# Reshaping a nanobody's interface with a VapC toxin

A glutamate sits on a helix among phenylalanines, leucines and isoleucines, offering a negative charge within a largely hydrophobic site. The site belongs to our target, a VapC family toxin from a type II toxin-antitoxin system, and the binder is a nanobody. All structures and outcomes here come from computational prediction, and none has been tested experimentally.

Target sequence: MKKLYVDTNVFLRFLLQDNIKQAKVAEKNFILAKDEKVKIVIVSEVIPELVYVLSGVYKLSRVNIAKYIENIVKTIYLNVEQRDVWIKVMSIYPQVNFDVVDIFLAVKAKEENGEVLSFDKDFEKLEKHLSI

Starting nanobody: QVQLVESGGGLVQAGGSLRLSCAASGYIDSLRFMGWYRQAPGKERELVAGINLLAGRTYYADSVKGRFTISRDNAKNTVYLQMNSLKPEDTAVYYCAALPFSDLLLRYWGQGTQVTVSS

Residues are numbered sequentially along each chain, without an antibody numbering scheme. Every mutation is in the nanobody. Each mutant is built on and compared with the reference, the best design so far.

At the start, the nanobody's CDR1 and CDR2 meet the target around Phe14 to Ile20, with CDR2 also reaching Tyr58 and Asn64. CDR3 stretches from the target's Lys67, Tyr68 and Asn71 across to Phe30, Ile31, Lys34 and that glutamate, Glu27.

## 1. S102I/D103T

S102I/D103T is expected to reduce affinity sharply. In the reference, both CDR3 residues only graze the target's Asn71, and the mutant cannot be placed reliably on the target. Such light contacts do not explain the loss. Possibly two β-branched side chains distort the loop between its contacting residues, Phe101 and Leu104.

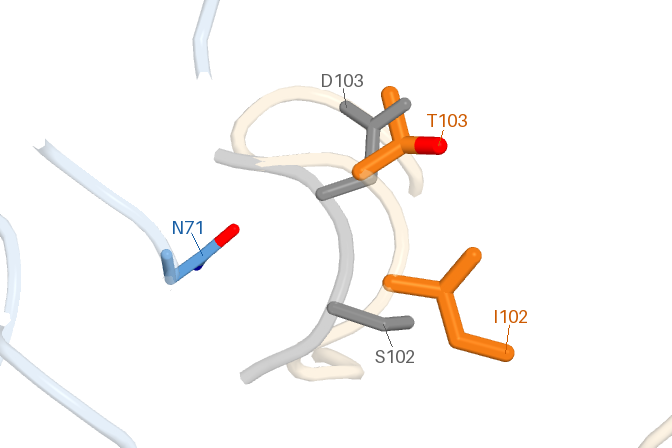
S102I/D103T beside the target's Asn71, with old side chains in gray, new ones in orange and target residues in blue. In every panel, a dashed line is a polar contact in that particular model; the text goes by what most predictions agree on, which may be fewer bonds.

## 2. R32F/F101V/R107L

Computed binding goes down with R32F/F101V/R107L. In the reference, Arg32 of CDR1 hydrogen-bonds to the backbone of the target's Phe14 and Leu15. In CDR3, Phe101 lies against the target's Lys67 and Tyr68, and Arg107 forms a salt bridge with Glu27. The replacements cannot make those polar bonds, and valine has less reach than phenylalanine. The mutant's position is uncertain, and no single mutation can be blamed.

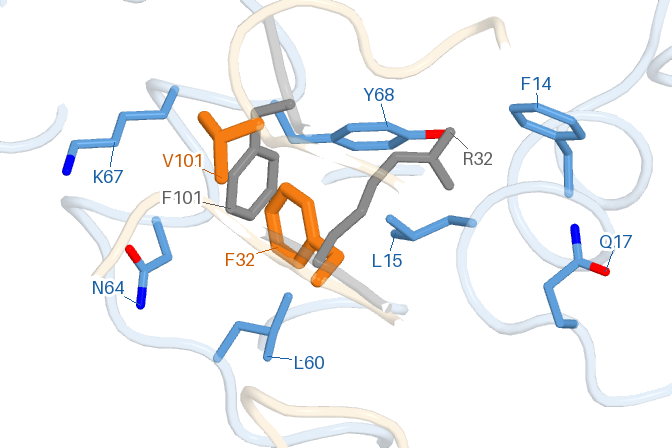
R32F and F101V near the target's Phe14, Leu15, Lys67 and Tyr68.

## 3. Y59W/F101R

With Y59W/F101R, the modelled interface deteriorates badly. Tyr59 of CDR2 normally rests on the target's Ile20, and Phe101 on Lys67 and Tyr68. No dependable binding geometry emerges for the mutant. Tryptophan may be too bulky, or arginine may bring an unwelcome positive charge next to Lys67.

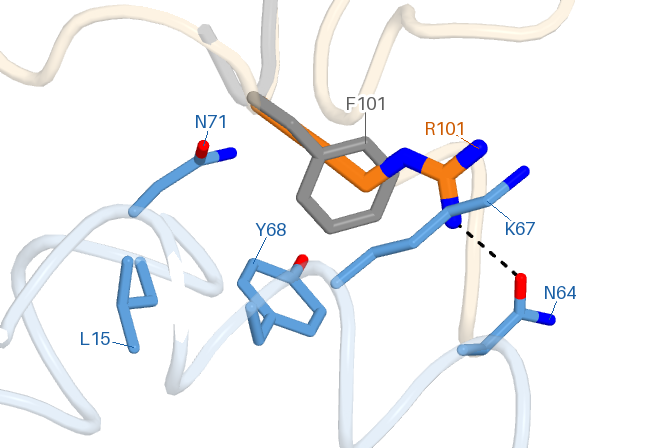
F101R among the target's Asn64, Lys67, Tyr68 and Asn71.

## 4. S30N/L31I

S30N/L31I leaves computed binding about the same. Neither CDR1 position holds a lasting contact with the target, before or after, which plausibly explains the tolerance. The nanobody's Leu104 loses touch with the target's Thr75 at no evident cost. The starting design remains the reference.

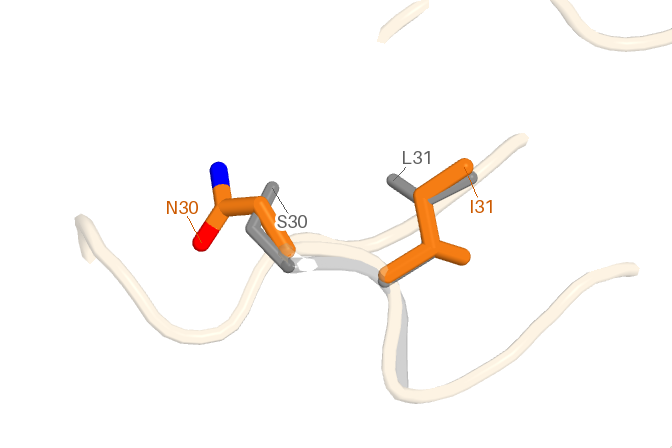
S30N/L31I, with no target residue near enough to be drawn.

## 5. N52Y/Y59F

A large drop in affinity is predicted for N52Y/Y59F. In the reference, Asn52 of CDR2 nestles against the target's Leu16 and hydrogen-bonds to its backbone, while Tyr59 covers Ile20. The mutant has no reliable placement. A ring in place of a small amide seems more disruptive than the loss of a hydroxyl at position 59, but the two are not tested separately.

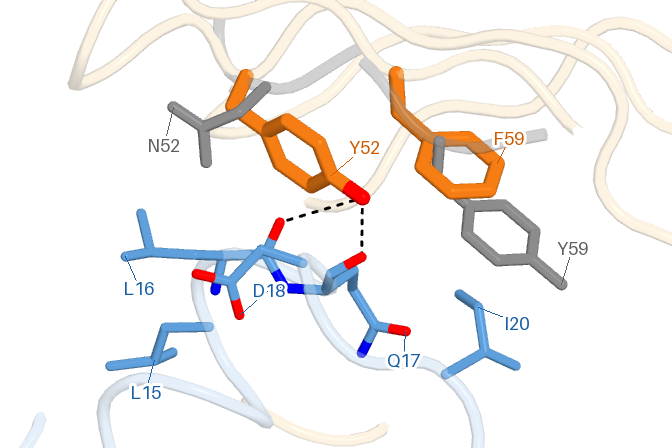
N52Y/Y59F facing the target's Leu15, Leu16, Gln17 and Ile20.

## 6. R32E/R107F

Computed binding falls steeply with R32E/R107F. Glutamate cannot donate hydrogen bonds to the target's Phe14 and Leu15 backbone as Arg32 does, and phenylalanine cannot replace the salt bridge from Arg107 to Glu27. Either loss could contribute, though the mutant is modelled too uncertainly to show new contacts.

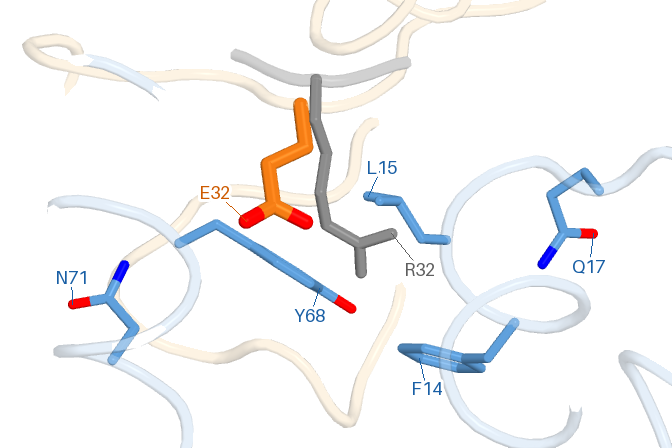
R32E near the target's Phe14, Leu15 and Gln17.

## 7. S30D/R32Y/L99R

S30D/R32Y/L99R is expected to enhance affinity. Tyr32 trades the arginine's backbone hydrogen bonds for a contact with the target's Leu15, a natural partner for an aromatic ring. In CDR3, Leu99 touched the target's Gln17, whereas Arg99 lies against Phe14. Position 30 still makes no lasting contact, and the nanobody's Asn52 loses its hydrogen bond to Leu16.

The new packing may outweigh the lost bonds, although the credit belongs to the set. All three mutations enter the reference.

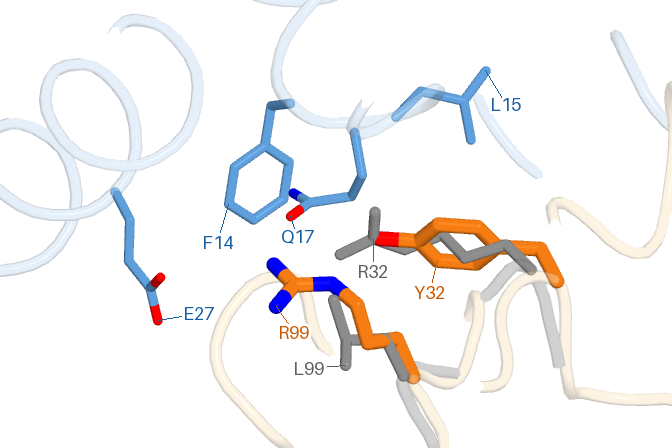
R32Y and L99R with the target's Phe14, Leu15, Gln17 and Glu27.

## 8. F33Y/M34V

The modelled interface improves with F33Y/M34V. Tyr33 in CDR1 leans on the target's Gln17 just as phenylalanine did, and position 34 stays out of steady contact. The contacts therefore leave the gain unexplained. A hydroxyl may suit the polar glutamine, or valine may settle the loop from within. Both mutations are carried forward.

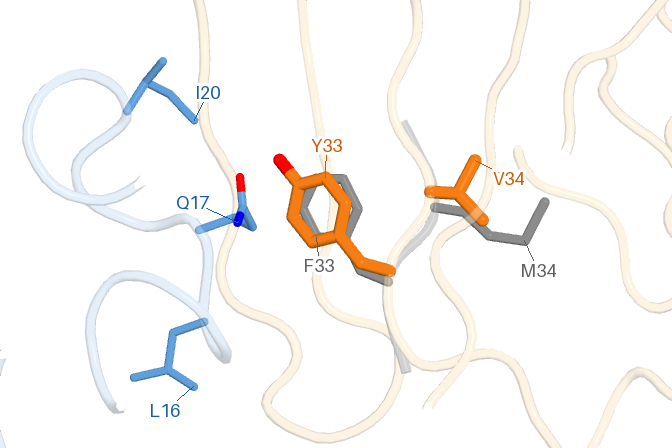
F33Y/M34V near the target's Leu16, Gln17 and Ile20.

## 9. L54P/L104T

L54P/L104T is expected to reduce affinity greatly. Pro54 in CDR2 keeps the leucine's contact with the target's Asn64 and adds Tyr68. Thr104 in CDR3 keeps Phe14 but lets go of Thr75, while neighboring Leu105 gains Phe14 and Glu27. Added contacts evidently need not mean a better fit. Proline may strain CDR2, or threonine may be too small and polar beside Phe14.

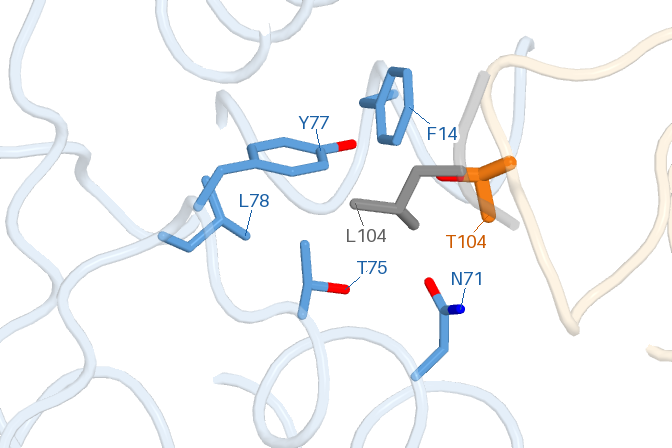
L104T near the target's Phe14, Thr75 and Leu78.

## 10. Y32V/R57K/L104F

Y32V/R57K/L104F sends computed binding far down. Val32 no longer reaches the target's Leu15. In this reference, Arg57 of CDR2 forms a salt bridge with the target's Asp18 and lies along Tyr58, whereas lysine merely brushes Leu16 and Asp18. Phe104 keeps Phe14 and exchanges Thr75 for Phe30 and Leu78. That hydrophobic setting looks suitable, so the ring either fits poorly or fails to offset the other losses.

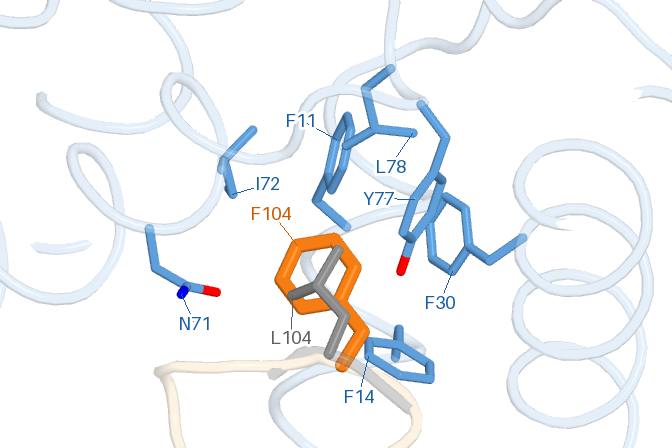
L104F surrounded by the target's Phe14, Phe30 and Leu78.

## 11. A55V/R57S

Computed binding goes up with A55V/R57S. Ala55 in CDR2 scarcely reached the target's Leu16 and Leu60, while the larger valine sits properly against Leu16. Ser57 gives up Asp18 and Tyr58 and only skims Leu16, and the nanobody's Asn52 regains its hydrogen bond to the Leu16 backbone.

A closer fit around Leu16 is the likely benefit. The Asp18 salt bridge is dispensable here, so its loss may not be what hurt the previous mutant. This design becomes the reference.

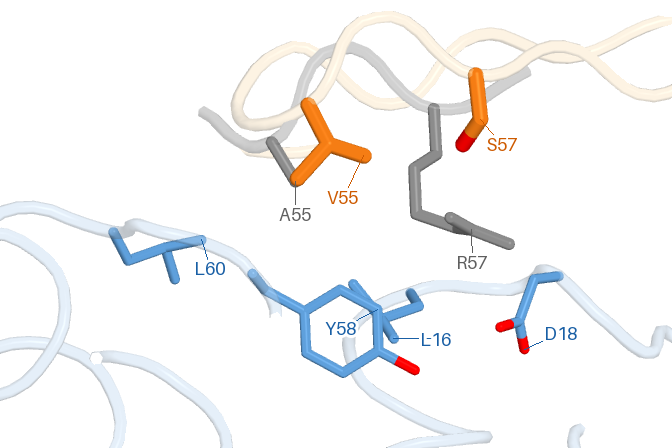
A55V/R57S with the target's Leu16, Asp18, Tyr58 and Leu60.

## 12. Y33F/R99L

Y33F/R99L, which restores two starting residues, is expected to reduce affinity. Both positions still touch the target's Gln17. However, Arg99 forms a salt bridge with Glu27 in the current reference, which leucine cannot do, and the nanobody's Val55 also slips off Leu16. The cost could come from either loss or from the missing tyrosine hydroxyl.

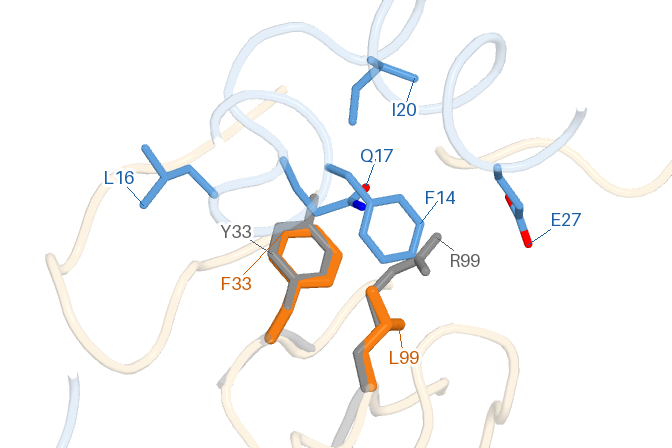
Y33F/R99L near the target's Phe14, Gln17 and Glu27.

## 13. Y32F/S102T/L105E

The modelled interface deteriorates severely with Y32F/S102T/L105E. Phe32 retains the target's Leu15, and Thr102 stays at the fringe of Asn71. Leu105 in CDR3 covered the target's Phe30, Ile31 and Lys34; glutamate keeps the latter two and forms a salt bridge with Lys34, but loses Phe30. The nanobody's Arg99 also shifts from Gln17 to Phe14. A charge on this hydrophobic patch plausibly costs more than the salt bridge returns.

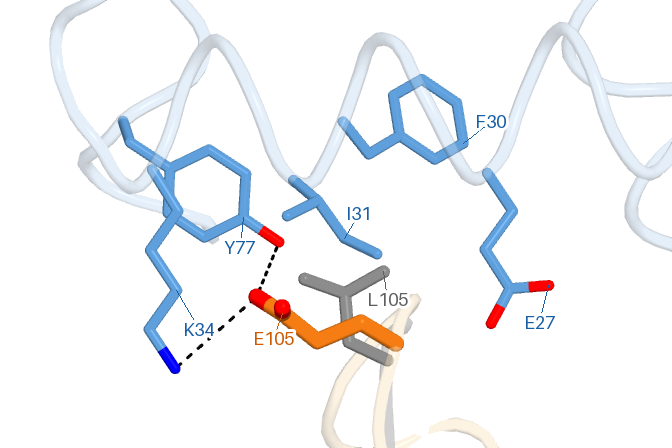
L105E beside the target's Phe30, Ile31 and Lys34.

## 14. Y33L/D103S/L105V

For Y33L/D103S/L105V, computed binding drops a long way. Leu33 still meets the target's Gln17, and Ser103 remains marginal at Asn71. The shorter Val105 holds Phe30 and Ile31 but misses Lys34.

Elsewhere, the nanobody's Asp29 loses a backbone hydrogen bond to the target's Lys67, framework Leu47 leaves Ile20, and Arg99 moves from Gln17 to Phe14. These scattered changes suggest that smaller side chains alter how the whole nanobody sits.

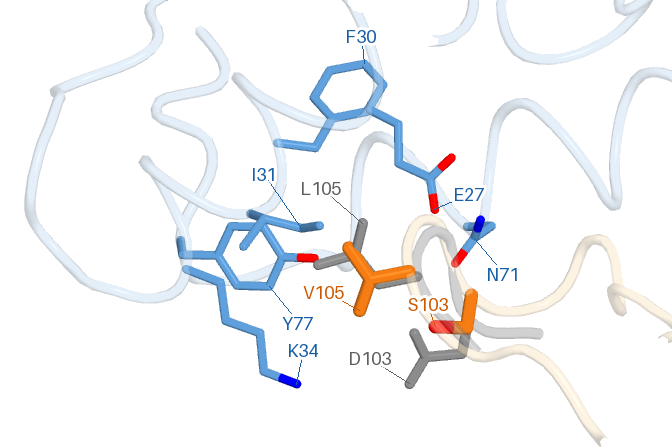
L105V and D103S with the target's Phe30, Ile31, Lys34 and Asn71.

## 15. Y32N/N52T/R107K

Y32N/N52T/R107K is predicted to reduce affinity substantially. In the reference, Tyr32 covers the target's Leu15, Asn52 hydrogen-bonds to the backbone of Leu15 and Leu16, and Arg107 pairs with Glu27. The mutant finds no trustworthy position. Asparagine lacks the ring, threonine lacks the amide, and lysine keeps the charge but not arginine's geometry, so any of them could contribute.

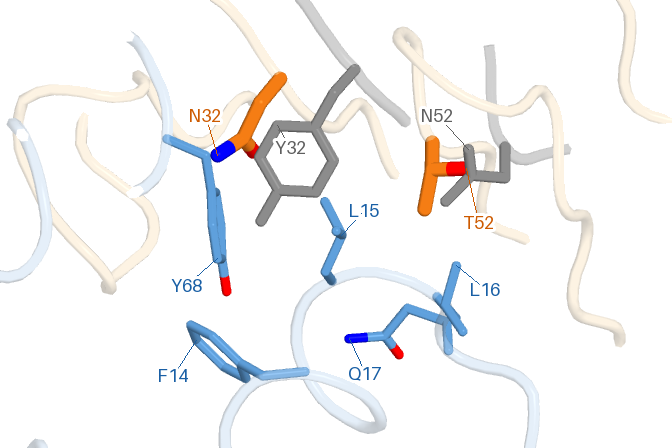
N52T and Y32N near the target's Phe14, Leu15 and Leu16.

## 16. F101G/R107Y

The modelled interface deteriorates markedly under F101G/R107Y. Gly101 preserves the backbone hydrogen bond to the target's Asn71 but abandons the phenylalanine's contacts with Asn64, Lys67 and Tyr68. Tyr107 touches and hydrogen-bonds to Glu27, without the charge pairing.

The nanobody's Leu54 gains Tyr68, Asn52 loses its bond to Leu16, and Arg99 swaps Gln17 for Phe14. The remaining hydrogen bonds apparently cannot make up for the lost bulk and charge.

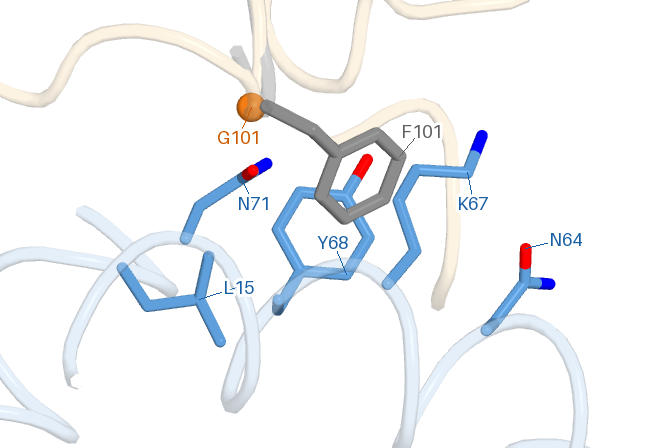
F101G with the target's Asn64, Lys67, Tyr68 and Asn71.

## 17. R99E/F101L

R99E/F101L is expected to leave affinity essentially unchanged. Leu101 reproduces the phenylalanine's contacts with the target's Asn64, Lys67 and Tyr68, along with the backbone bond to Asn71, suggesting that hydrophobic bulk matters more than aromaticity. Glu99 gives up the Glu27 salt bridge and hydrogen-bonds to Gln17, while the nanobody's Asp29 loses its bond to Lys67. Position 99 thus seems to have more than one workable polar option. The reference stays as it is.

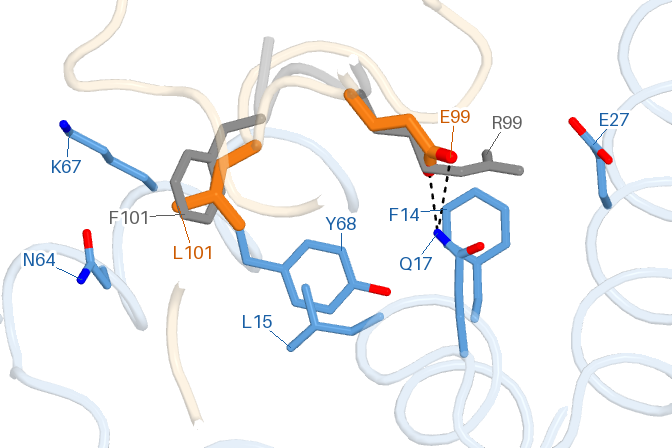
R99E/F101L near the target's Gln17, Glu27, Lys67 and Tyr68.

## The resulting design

The best design is mutant 11, which carries S30D/R32Y/F33Y/M34V/A55V/R57S/L99R. Its interface is modelled with confidence, and its predicted binding is far better than that of the starting nanobody.

Final nanobody: QVQLVESGGGLVQAGGSLRLSCAASGYIDDLYYVGWYRQAPGKERELVAGINLLVGSTYYADSVKGRFTISRDNAKNTVYLQMNSLKPEDTAVYYCAARPFSDLLLRYWGQGTQVTVSS

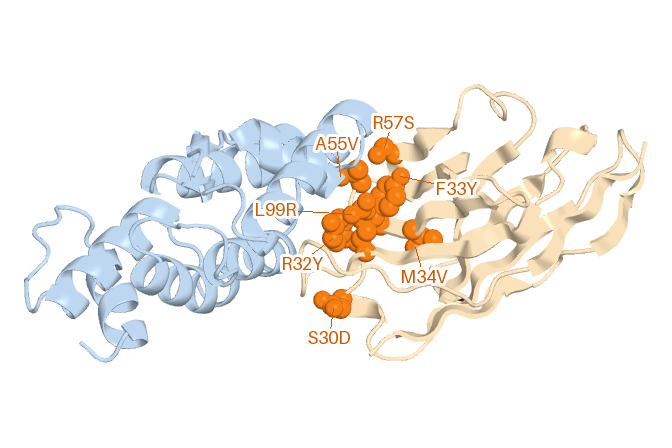
The final complex, with the target in pale blue, the nanobody in pale orange and side chains that differ from the start as orange spheres.

## What the target wants from a binder

Because the mutations come in groups, preferences at single positions are inferences. In CDR3, the predictions favor a sizeable hydrophobic residue, phenylalanine or leucine, at 101 against the target's Asn64, Lys67 and Tyr68. They favor leucines at 104 and 105 over the patch formed by Phe14, Phe30, Ile31 and Lys34. Arginine at 107 pairs with Glu27, and every mutant replacing it fares worse. Position 99 accepts arginine or, alongside Leu101, a glutamate that reaches Gln17.

In CDR1 and CDR2, the predictions favor tyrosines at 32 and 33 against the target's Leu15 and Gln17. Asn52 supplies an amide for the backbone of Leu15 and Leu16, and valine at 55, paired with a small residue at 57, fits against Leu16. Leu54 meets the target's Leu60 and Asn64, while Tyr59 and framework Leu47 cover Ile20.

The predictions argue against shrinking the hydrophobic CDR3 side chains, placing charge at 101 or 105, replacing Asn52, or putting β-branched residues at 102 and 103. On this target, a new salt bridge or an extra contact appears to be a poor trade for well-fitted hydrophobic packing.